# Notes on a minibinder for an HPt domain-containing protein

The target is an HPt domain-containing protein from an unclassified Marinomonas.

Target sequence: MSELIDKKAITLLISQLGLAMVTEVVEAFVPDAQQNVLFLQTHWQMDQGKALRIKSHSLKSSSANIGFKQLSSLAKKLEECCLSNSEHEFNKHREELDELSQVLEASINELALMGLAQRKL

Starting binder sequence: NLSARKERKIEELYREFDELSRKYNERFSIELFRMRVLLRQFEEMIEDVDDEDELDDYFAFFRFLLRIFRRFMRRFAASPGDDDEIERALR

Folding the sequences together gives this model.
């Protein structure tokens, strides 16, 4: 099973910035991630490939830096196929695309149990 | 070219940080010290980065951190007990 949260990464941020600041960082990241997930899920069409790559790359990078490990992994798979010229390859990771919202929400809930996020419904 | 771009972007980050430091040093000296240490570590880390996309990602992340740092300072620079702009969920 893939780990939802990279606890080493987030523990390092806490050691460098303090708990209050990391909570602010997570709080700011979540709405941006939700927006990127929504864009990817609602605009997943081959003629949108360039925009899809920008959004998937941004989600992958920001997720990795903050320790949203599973979310970053899913975004990476989407980034790898979003410029494909073949419909088969473009939709290779459809299951991962459909899972983005659930993985993001599960990741937020895990951080909330650690005192670093508020649970959103 | 890549090295010059790194130097220019690092200088911009330090200018932004110095502006925050002058404004908030009296109340947030510990937080500013931590951020300065992190910025120095970041500068050392990117010396070894030779991939342009990876470099852009690191700068984007650090600018994001500075933005949140500025927001944090602004929120908590108000008088203790002034809650009109800030929720105290973190207390």

Every structure and binding effect described here was computed, not measured, and would need experiments to confirm it.

## The binder's second helix beside target Arg53 and His57

Against the parent, here the starting design, p.Asp53Glu was predicted to leave the binder a better binder. Residue 53 lies in the binder's second helix. The original Asp53 made no lasting contact with the target. Glu53 formed a salt bridge with target Arg53 and also lay against target His57. Both side chains are acidic, but Glu is longer, and that extra length probably let the charge reach target Arg53. The substitution was carried forward, so the parent now had Glu53.

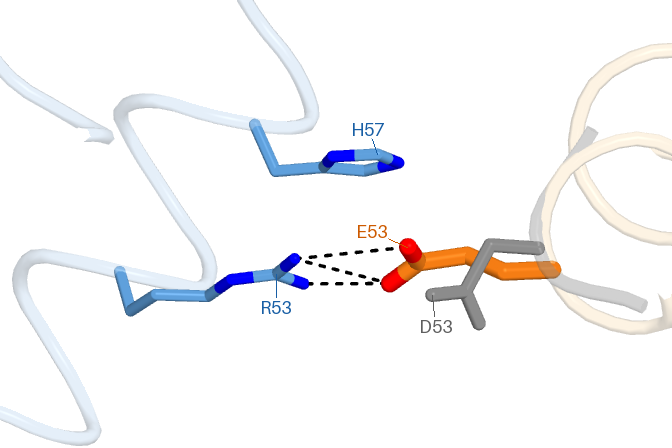
Close-up of p.Asp53Glu, with the old side chain in gray, the new one in orange and target residues Arg53 and His57 in blue. These views use one predicted model apiece and draw its polar contacts as dashes; the text counts only contacts that most of the models share.

Once p.Glu53Asn was considered, binding to the target was expected to decrease greatly relative to the parent. The substitution fell at the same position in the second helix. Glu53 had held a salt bridge with target Arg53 and touched target His57, whereas Asn53 kept no lasting contact with either. Asn is polar but carries no charge, so it could not replace the salt bridge, and this is the likeliest reason for the loss. The parent kept Glu53.

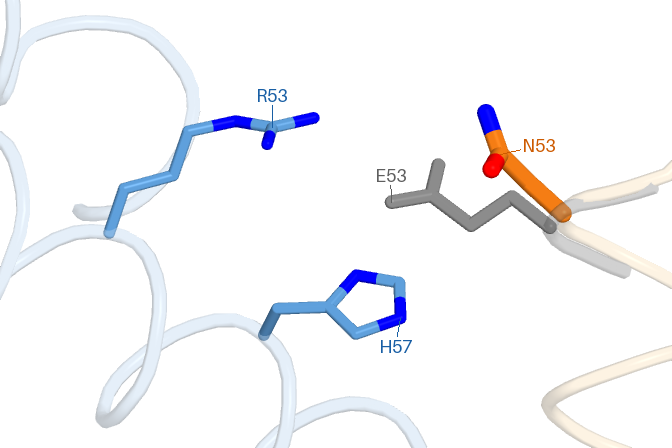
Close-up of p.Glu53Asn beside target residues Arg53 and His57.

## Along the second helix, from target His57 to Glu24

Given p.Ile68Trp/p.Arg75His, the model expected binding that was greatly diminished. Both residues sit in the second helix. In the parent, Ile68 lay against target Glu24, Val25 and Ala28, while Arg75 made a salt bridge with target Glu24. The model could not settle how this mutant would sit on the target, so no new contacts can be read for Trp68 or His75. Trp is much larger than Ile and may have been too bulky for the space, but this mutant alone cannot divide the blame between the two changes. Neither was kept.

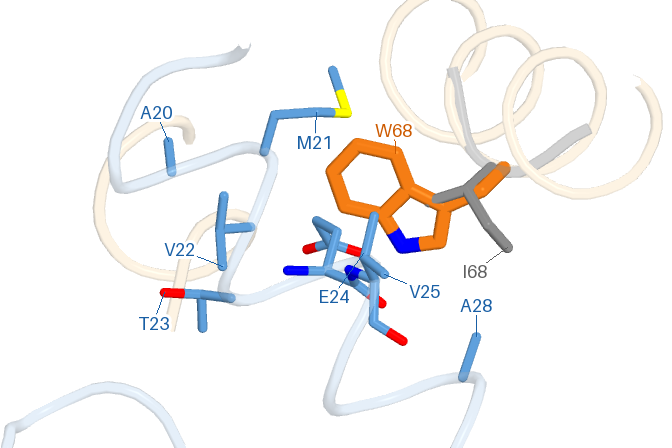
Close-up of p.Ile68Trp, with the variant laid onto the earlier design's pose, near target residues Ala20, Met21, Val22, Thr23, Glu24, Val25 and Ala28.

For this binder, p.Asp57Ser was predicted to hinder binding badly. Asp57 is one turn along the second helix from Glu53. In the parent it formed a hydrogen bond to target His57 and rested against the same residue. With Ser57 the predicted placement of the binder was unreliable, and the fate of that contact is unknown. Ser is smaller than Asp and has no negative charge, so it was probably a weaker partner for target His57. This was a single substitution, so the predicted loss belongs to position 57 alone. Asp57 stayed in the parent.

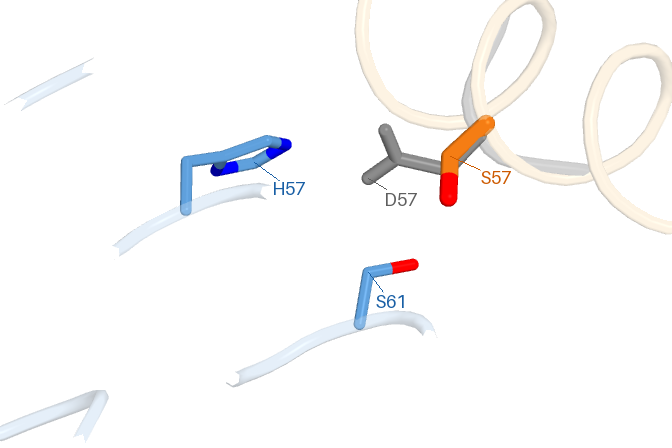
Close-up of p.Asp57Ser, with the variant laid onto the earlier design's pose, near target residues His57 and Ser61.

Here p.Phe61Asp/p.Arg71Lys/p.Arg75Leu was predicted to lower binding greatly. All three residues belong to the second helix. Phe61 had lain against target Asn65, and Arg71 and Arg75 had each made a salt bridge with target Glu24. The mutant had no dependable predicted arrangement on the target, so its contacts cannot be compared one by one. Lys71 kept a positive charge, but Leu75 has none and could not have bridged to target Glu24, which may explain part of the loss. The three effects cannot be separated, and the parent was unchanged.

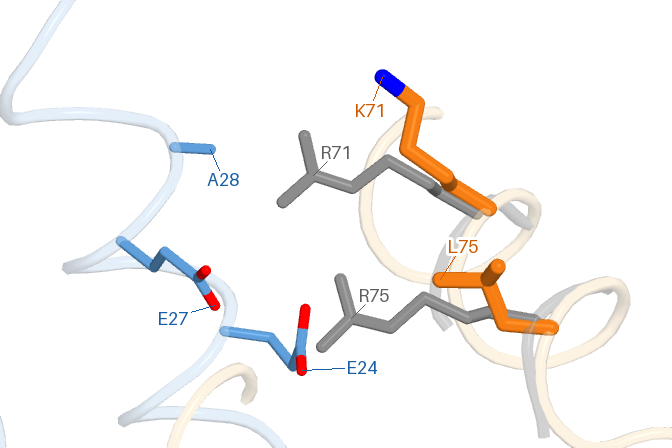
Close-up of p.Arg75Leu and p.Arg71Lys, with the variant laid onto the earlier design's pose, near target residues Glu24, Glu27 and Ala28.

Mutant: p.Arg75His; predicted classification: affinity-reducing, by a clear but not extreme margin. This substitution tested position 75 by itself. Arg75 had made a salt bridge with target Glu24, and His75 made no lasting contact with the target. His is shorter than Arg and often uncharged, so it was probably a poor substitute in that bridge. The predicted loss was smaller than when p.Ile68Trp came with the same change, which suggests that Trp68 added harm of its own. Arg75 remained.

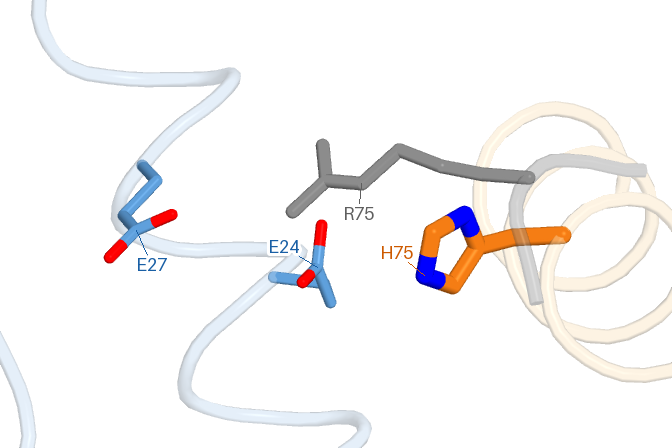
Close-up of p.Arg75His beside target residues Glu24 and Glu27.

## The first helix at target Gln16 and Leu17, with the second helix

Against the parent, p.Gln41Ile was predicted to leave the binder a poorer binder. Gln41 is in the binder's first helix, where it formed a hydrogen bond to target Gln16. Ile41 made only slight contact with that residue. Elsewhere, binder Ile68 gained a contact with target Met21, but in the prediction this did not make up the difference. The Ile side chain is nonpolar and cannot form a hydrogen bond, which is the probable cause. The parent kept Gln41.

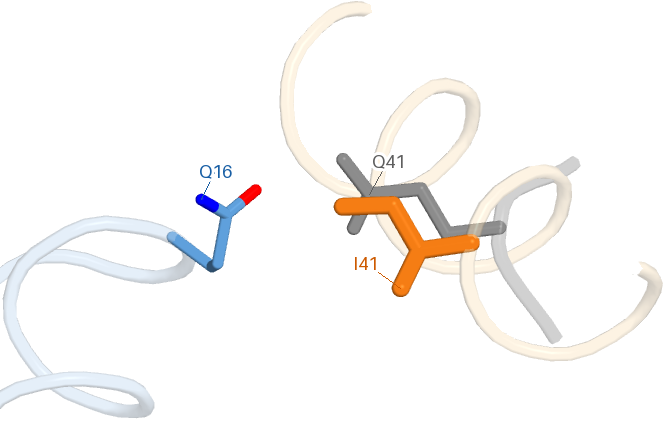
Close-up of p.Gln41Ile beside target residue Gln16.

Once p.Arg34Ala/p.Glu53Pro was considered, binding to the target was expected to fall far below that of the parent. Arg34, in the first helix, had lain against target Gln16 and Leu17. Glu53, in the second, had bridged to target Arg53 and touched target His57. No trustworthy arrangement was predicted for the mutant, so the new contacts are unknown. Pro53 has no charge with which to keep the salt bridge, and that alone would be expected to cost binding. How much Ala34 added cannot be told. Both original residues were retained.

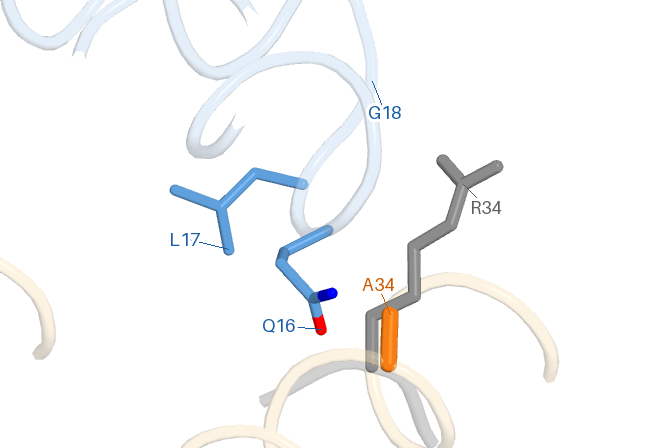
Close-up of p.Arg34Ala beside target residues Gln16, Leu17 and Gly18.

Given p.Phe61Ser, the model expected binding that was greatly diminished. Phe61 sits in the second helix, where its ring lay against target Asn65. The mutant's position on the target could not be predicted with any assurance. Ser is small and polar, so it probably left much of the space once filled by the aromatic ring empty. Because nothing else changed, this mutant shows that the prediction depended heavily on position 61. Phe61 stayed.

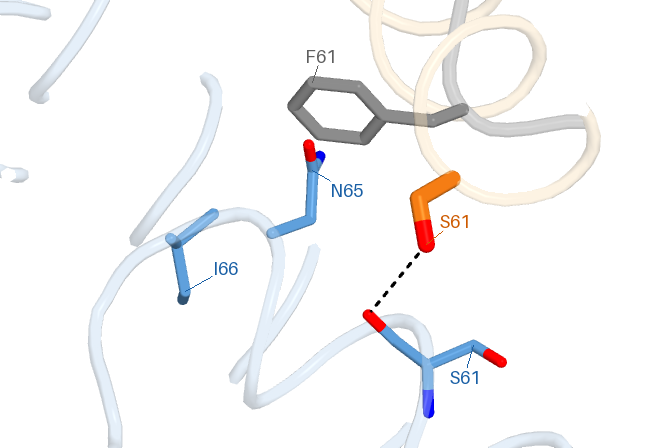
Close-up of p.Phe61Ser beside target residues Ser61, Asn65 and Ile66.

For this binder, p.Glu53Thr/p.Phe61Tyr/p.Phe69Met was predicted to hinder binding severely. All three positions are in the second helix. Thr53 lost the salt bridge with target Arg53 and kept only a faint contact with target His57. Tyr61 still lay against target Asn65, as Phe61 had. Phe69 had touched target Leu17 and Met21, and Met69 kept only Met21. The clearest loss was the charge at position 53, in keeping with the earlier p.Glu53Asn result, though the mutant does not isolate it. None of the three substitutions was adopted.

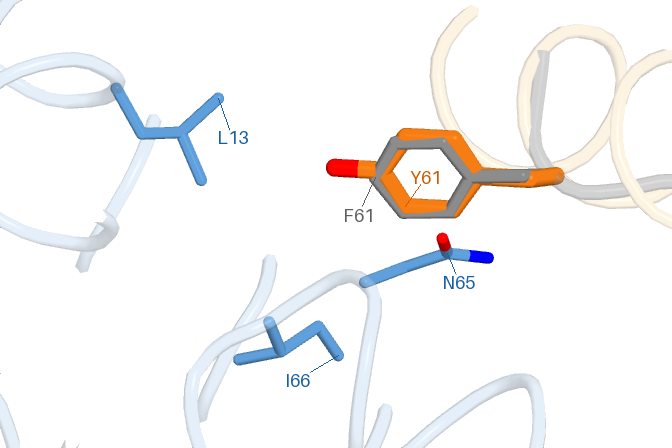
Close-up of p.Phe61Tyr beside target residues Leu13, Asn65 and Ile66.

Here p.Glu53Trp was predicted to lower binding, by a plain rather than a large margin. Trp53 stayed against both target Arg53 and target His57, but the salt bridge with target Arg53 was gone. Binder Asp57 gained a contact with target Ser61. A large aromatic side chain could evidently keep touching this part of the target, but it has no negative charge to pair with target Arg53, and this probably explains the deficit. Contact alone did not replace charge pairing in the prediction. The parent still had Glu53.

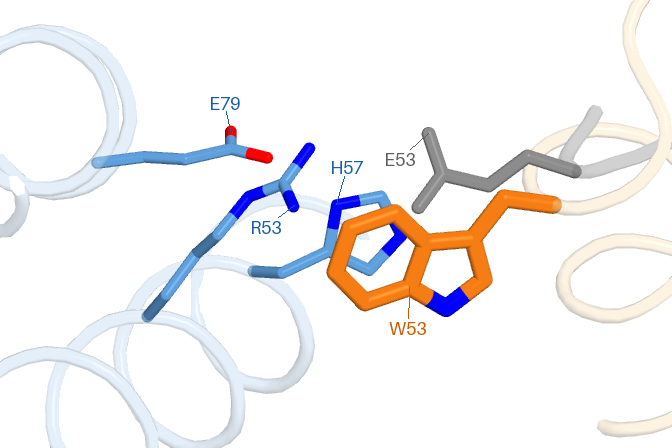
Close-up of p.Glu53Trp beside target residues Arg53, His57 and Glu79.

Mutant: p.Arg34Tyr/p.Phe64Val/p.Arg75Asn; predicted classification: strongly affinity-reducing. Arg34, in the first helix, had rested against target Gln16 and Leu17. In the second helix, Phe64 had lain against target Val25, Ala28 and Phe29, and Arg75 had bridged to target Glu24. The model gave no firm placement for this mutant, so none of the replacements can be assigned a contact. Asn75 is uncharged and could not keep the salt bridge, a likely contributor. The other two changes may have mattered as much or more. All three original residues stayed.

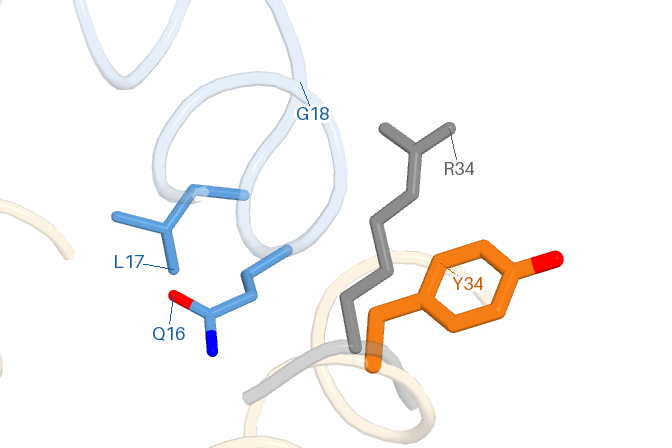
Close-up of p.Arg34Tyr, with the variant laid onto the earlier design's pose, near target residues Gln16, Leu17 and Gly18.

Against the parent, p.Leu38Phe/p.Met73Ile was predicted to leave the binder a better binder. Residue 38 is in the first helix. Leu38 had touched target Gln16 and Leu17, and Phe38 touched both and reached target Leu13 as well. Residue 73, in the second helix, made no lasting contact with the target before or after. Around them, binder Met35 and Leu65 gained contacts with target Leu17, and Ile68 gained one with target Met21, while Phe72 lost its contact with Met21. The larger Phe38 side chain probably covered more of the nonpolar surface, but the mutant does not show how much Ile73 contributed. Both substitutions were carried forward, and the parent now had Glu53, Phe38 and Ile73.

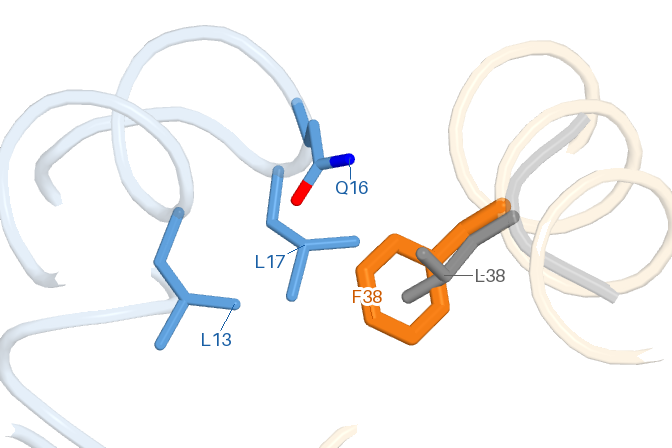
Close-up of p.Leu38Phe beside target residues Leu13, Gln16 and Leu17.

## Both helices around target Met21, Glu24 and Val25

Once p.Glu53His/p.Arg75Glu was considered, binding to the target was expected to decrease greatly relative to the parent. Both residues are in the second helix. Glu53 had bridged to target Arg53 and touched target His57, despite having the like charge of target Glu79 nearby. His53 made no lasting contact, and neighboring Asp57 no longer lay against target His57. At the other position, Arg75 had bridged to target Glu24, whereas Glu75 set one negative charge close to another. That reversal of charge probably did much of the harm, although the two changes were not tested apart. The parent was kept as it was.

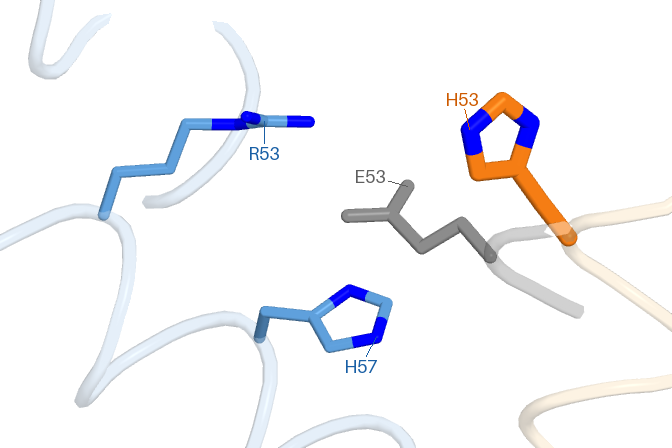
Close-up of p.Glu53His beside target residues Arg53 and His57.

Given p.Phe64Tyr/p.Ile68Tyr, the model expected binding that was greatly diminished. These second-helix residues are one turn apart. Phe64 had lain against target Val25 and Ala28, and Ile68 against target Met21, Glu24, Val25 and Ala28. The mutant could not be placed on the target with any certainty. Each Tyr brought a polar hydroxyl group to a largely nonpolar patch, which may have been unfavorable. The model does not show which of the two mattered more. Phe64 and Ile68 were retained.

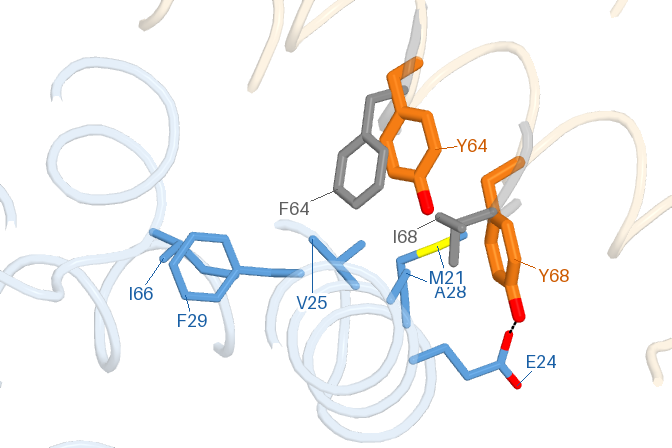
Close-up of p.Ile68Tyr and p.Phe64Tyr beside target residues Met21, Glu24, Val25, Ala28, Phe29 and Ile66.

For this binder, p.Arg34Ile/p.Phe64Glu/p.Phe72His was predicted to hinder binding severely. Arg34, in the first helix, had touched target Leu17. Phe64 had lain against target Val25 and Ala28, and Phe72, farther along the second helix, against target Ala20 and Glu24. Once more the predicted arrangement was too uncertain to reveal new contacts. Glu64 would have put a negative charge where an aromatic ring had met nonpolar residues, and this was probably costly. The shares of Ile34 and His72 remain unknown. Nothing was carried forward.

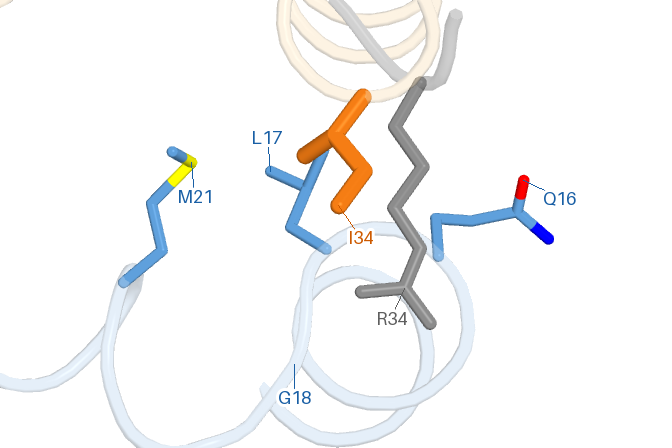
Close-up of p.Arg34Ile beside target residues Gln16, Leu17, Gly18 and Met21.

Here p.Phe38Tyr/p.Gln41Ile/p.Phe61Leu was predicted to lower binding greatly. Phe38 and Gln41 are in the first helix, Phe61 in the second. Phe38 had lain against target Leu13, Gln16 and Leu17, Gln41 had formed a hydrogen bond to target Gln16, and Phe61 had touched target Asn65. The mutant's new contacts could not be determined. Ile41 cannot make the hydrogen bond, and the same substitution alone had already been predicted to weaken an earlier parent. The larger drop here suggests that Tyr38, Leu61 or both did further damage. The parent kept all three of its residues.

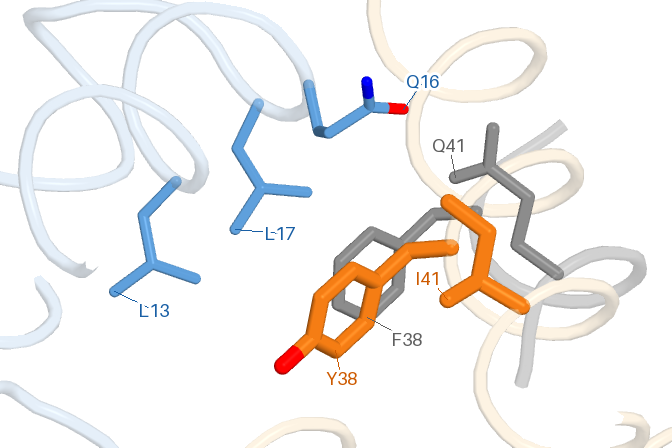
Close-up of p.Phe38Tyr and p.Gln41Ile beside target residues Leu13, Gln16 and Leu17.

Mutant: p.Glu47Gln/p.Ile68Val/p.Phe69Leu; predicted classification: affinity-enhancing. Residue 47, in the first helix, made no lasting contact with the target before or after. In the second helix, Val68 kept target Glu24 and Val25 but lost Met21 and Ala28, and Leu69 only grazed target Met21, which Phe69 had touched more fully. The gains came elsewhere: binder Glu31 met target Met21, Arg67 formed a salt bridge with target Asp32, and Arg71 touched target Ala28. The smaller side chains at 68 and 69 may have let the helices settle closer, but this is only an inference, and the three substitutions cannot be ranked. All three were carried forward.

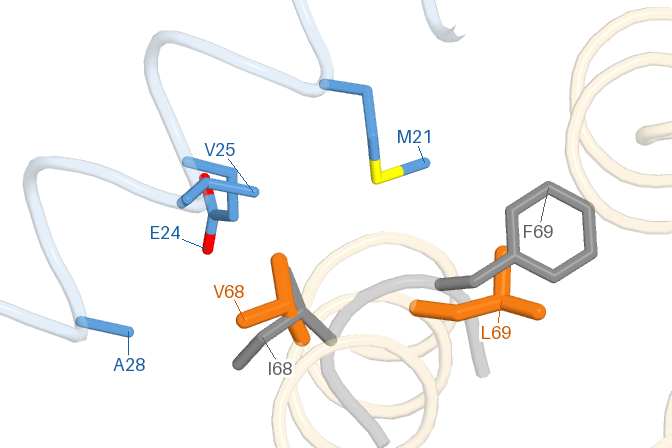
Close-up of p.Ile68Val and p.Phe69Leu beside target residues Met21, Glu24, Val25 and Ala28.

## The third helix, away from the target

Against the parent, p.Asp84Glu was predicted to leave the binder an essentially unchanged binder. Residue 84 lies in the binder's third helix. Neither Asp84 nor Glu84 made lasting contact with the target. Both are acidic and differ by only a little length, so with no partner in reach there was probably little for the change to affect. The lengthening that had helped at position 53, where target Arg53 was nearby, had no such partner here. The parent kept Asp84.

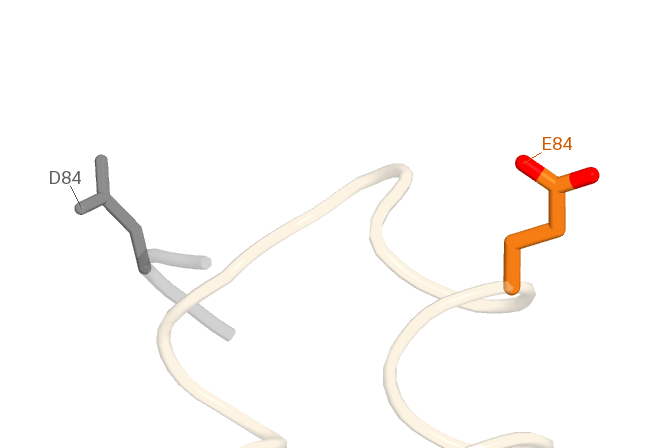
Close-up of p.Asp84Glu, with the old binder laid onto the new pose and no target residue close enough to be drawn.

## The finished interface

The best design overall was therefore the mutant that added Gln47, Val68 and Leu69 to a parent already containing Glu53, Phe38 and Ile73. It was predicted to bind far better than the starting design, and its modelled interface was a confident one.

Final binder sequence: NLSARKERKIEELYREFDELSRKYNERFSIELFRMRVFLRQFEEMIQDVDDEEELDDYFAFFRFLLRVLRRFIRRFAASPGDDDEIERALR

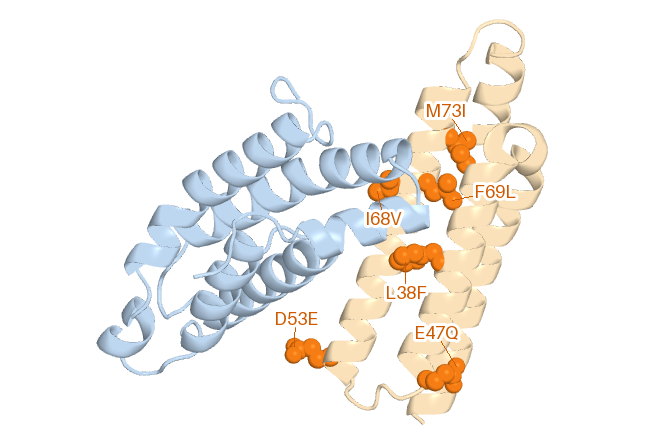
The whole final complex, with the target in pale blue, the binder in pale orange and the side chains that differ from the start shown as orange spheres.

## What this target wants from a binder

The predictions favored a binder that meets this target with two helices, using nonpolar side chains in the middle and well-placed charges around them.

Near target Arg53 and His57, they favored acids. Glu53 was the best residue tried at its position: Asp, Asn and Trp each fared worse in direct comparisons, and Thr, Pro and His appeared only in mutants that lost ground. Asp57 also appeared important, since Ser alone was predicted to be very costly.

Near target Glu24 and Glu27, the predictions favored positive charge. In the final model both Arg71 and Arg75 bridged to these two acids. His75 alone was predicted to weaken binding, and Leu, Asn and Glu at 75 all came in mutants with large predicted losses. The evidence on Arg71 is thinner, because Lys was tried there only alongside other changes.

Along the nonpolar surface, Phe61 was favored beside target Asn65, with Ser clearly unsuitable in the prediction. Phe64 was favored near target Val25, Ala28, Phe29 and Ile66: Val, Tyr and Glu all failed there, though always in company. Position 68 seemed to suit a modest aliphatic residue such as Val or Ile, and the mutants carrying Trp or Tyr fared badly. Leu was accepted at position 69 as part of a favorable set.

On the first helix, Phe38 was favored against target Leu13, Gln16 and Leu17, although it arrived with Ile73. Gln41 was worth keeping for its hydrogen bond to target Gln16. Arg34 is best left alone on present evidence, since Ala, Tyr and Ile appeared only in poorly predicted combinations.

The things to avoid follow from these: removing the charge at 53 or 75, placing a negative charge near target Glu24, and putting polar or oversized side chains on the nonpolar patch. Changes far from the target, like the one at position 84, offered little in the prediction.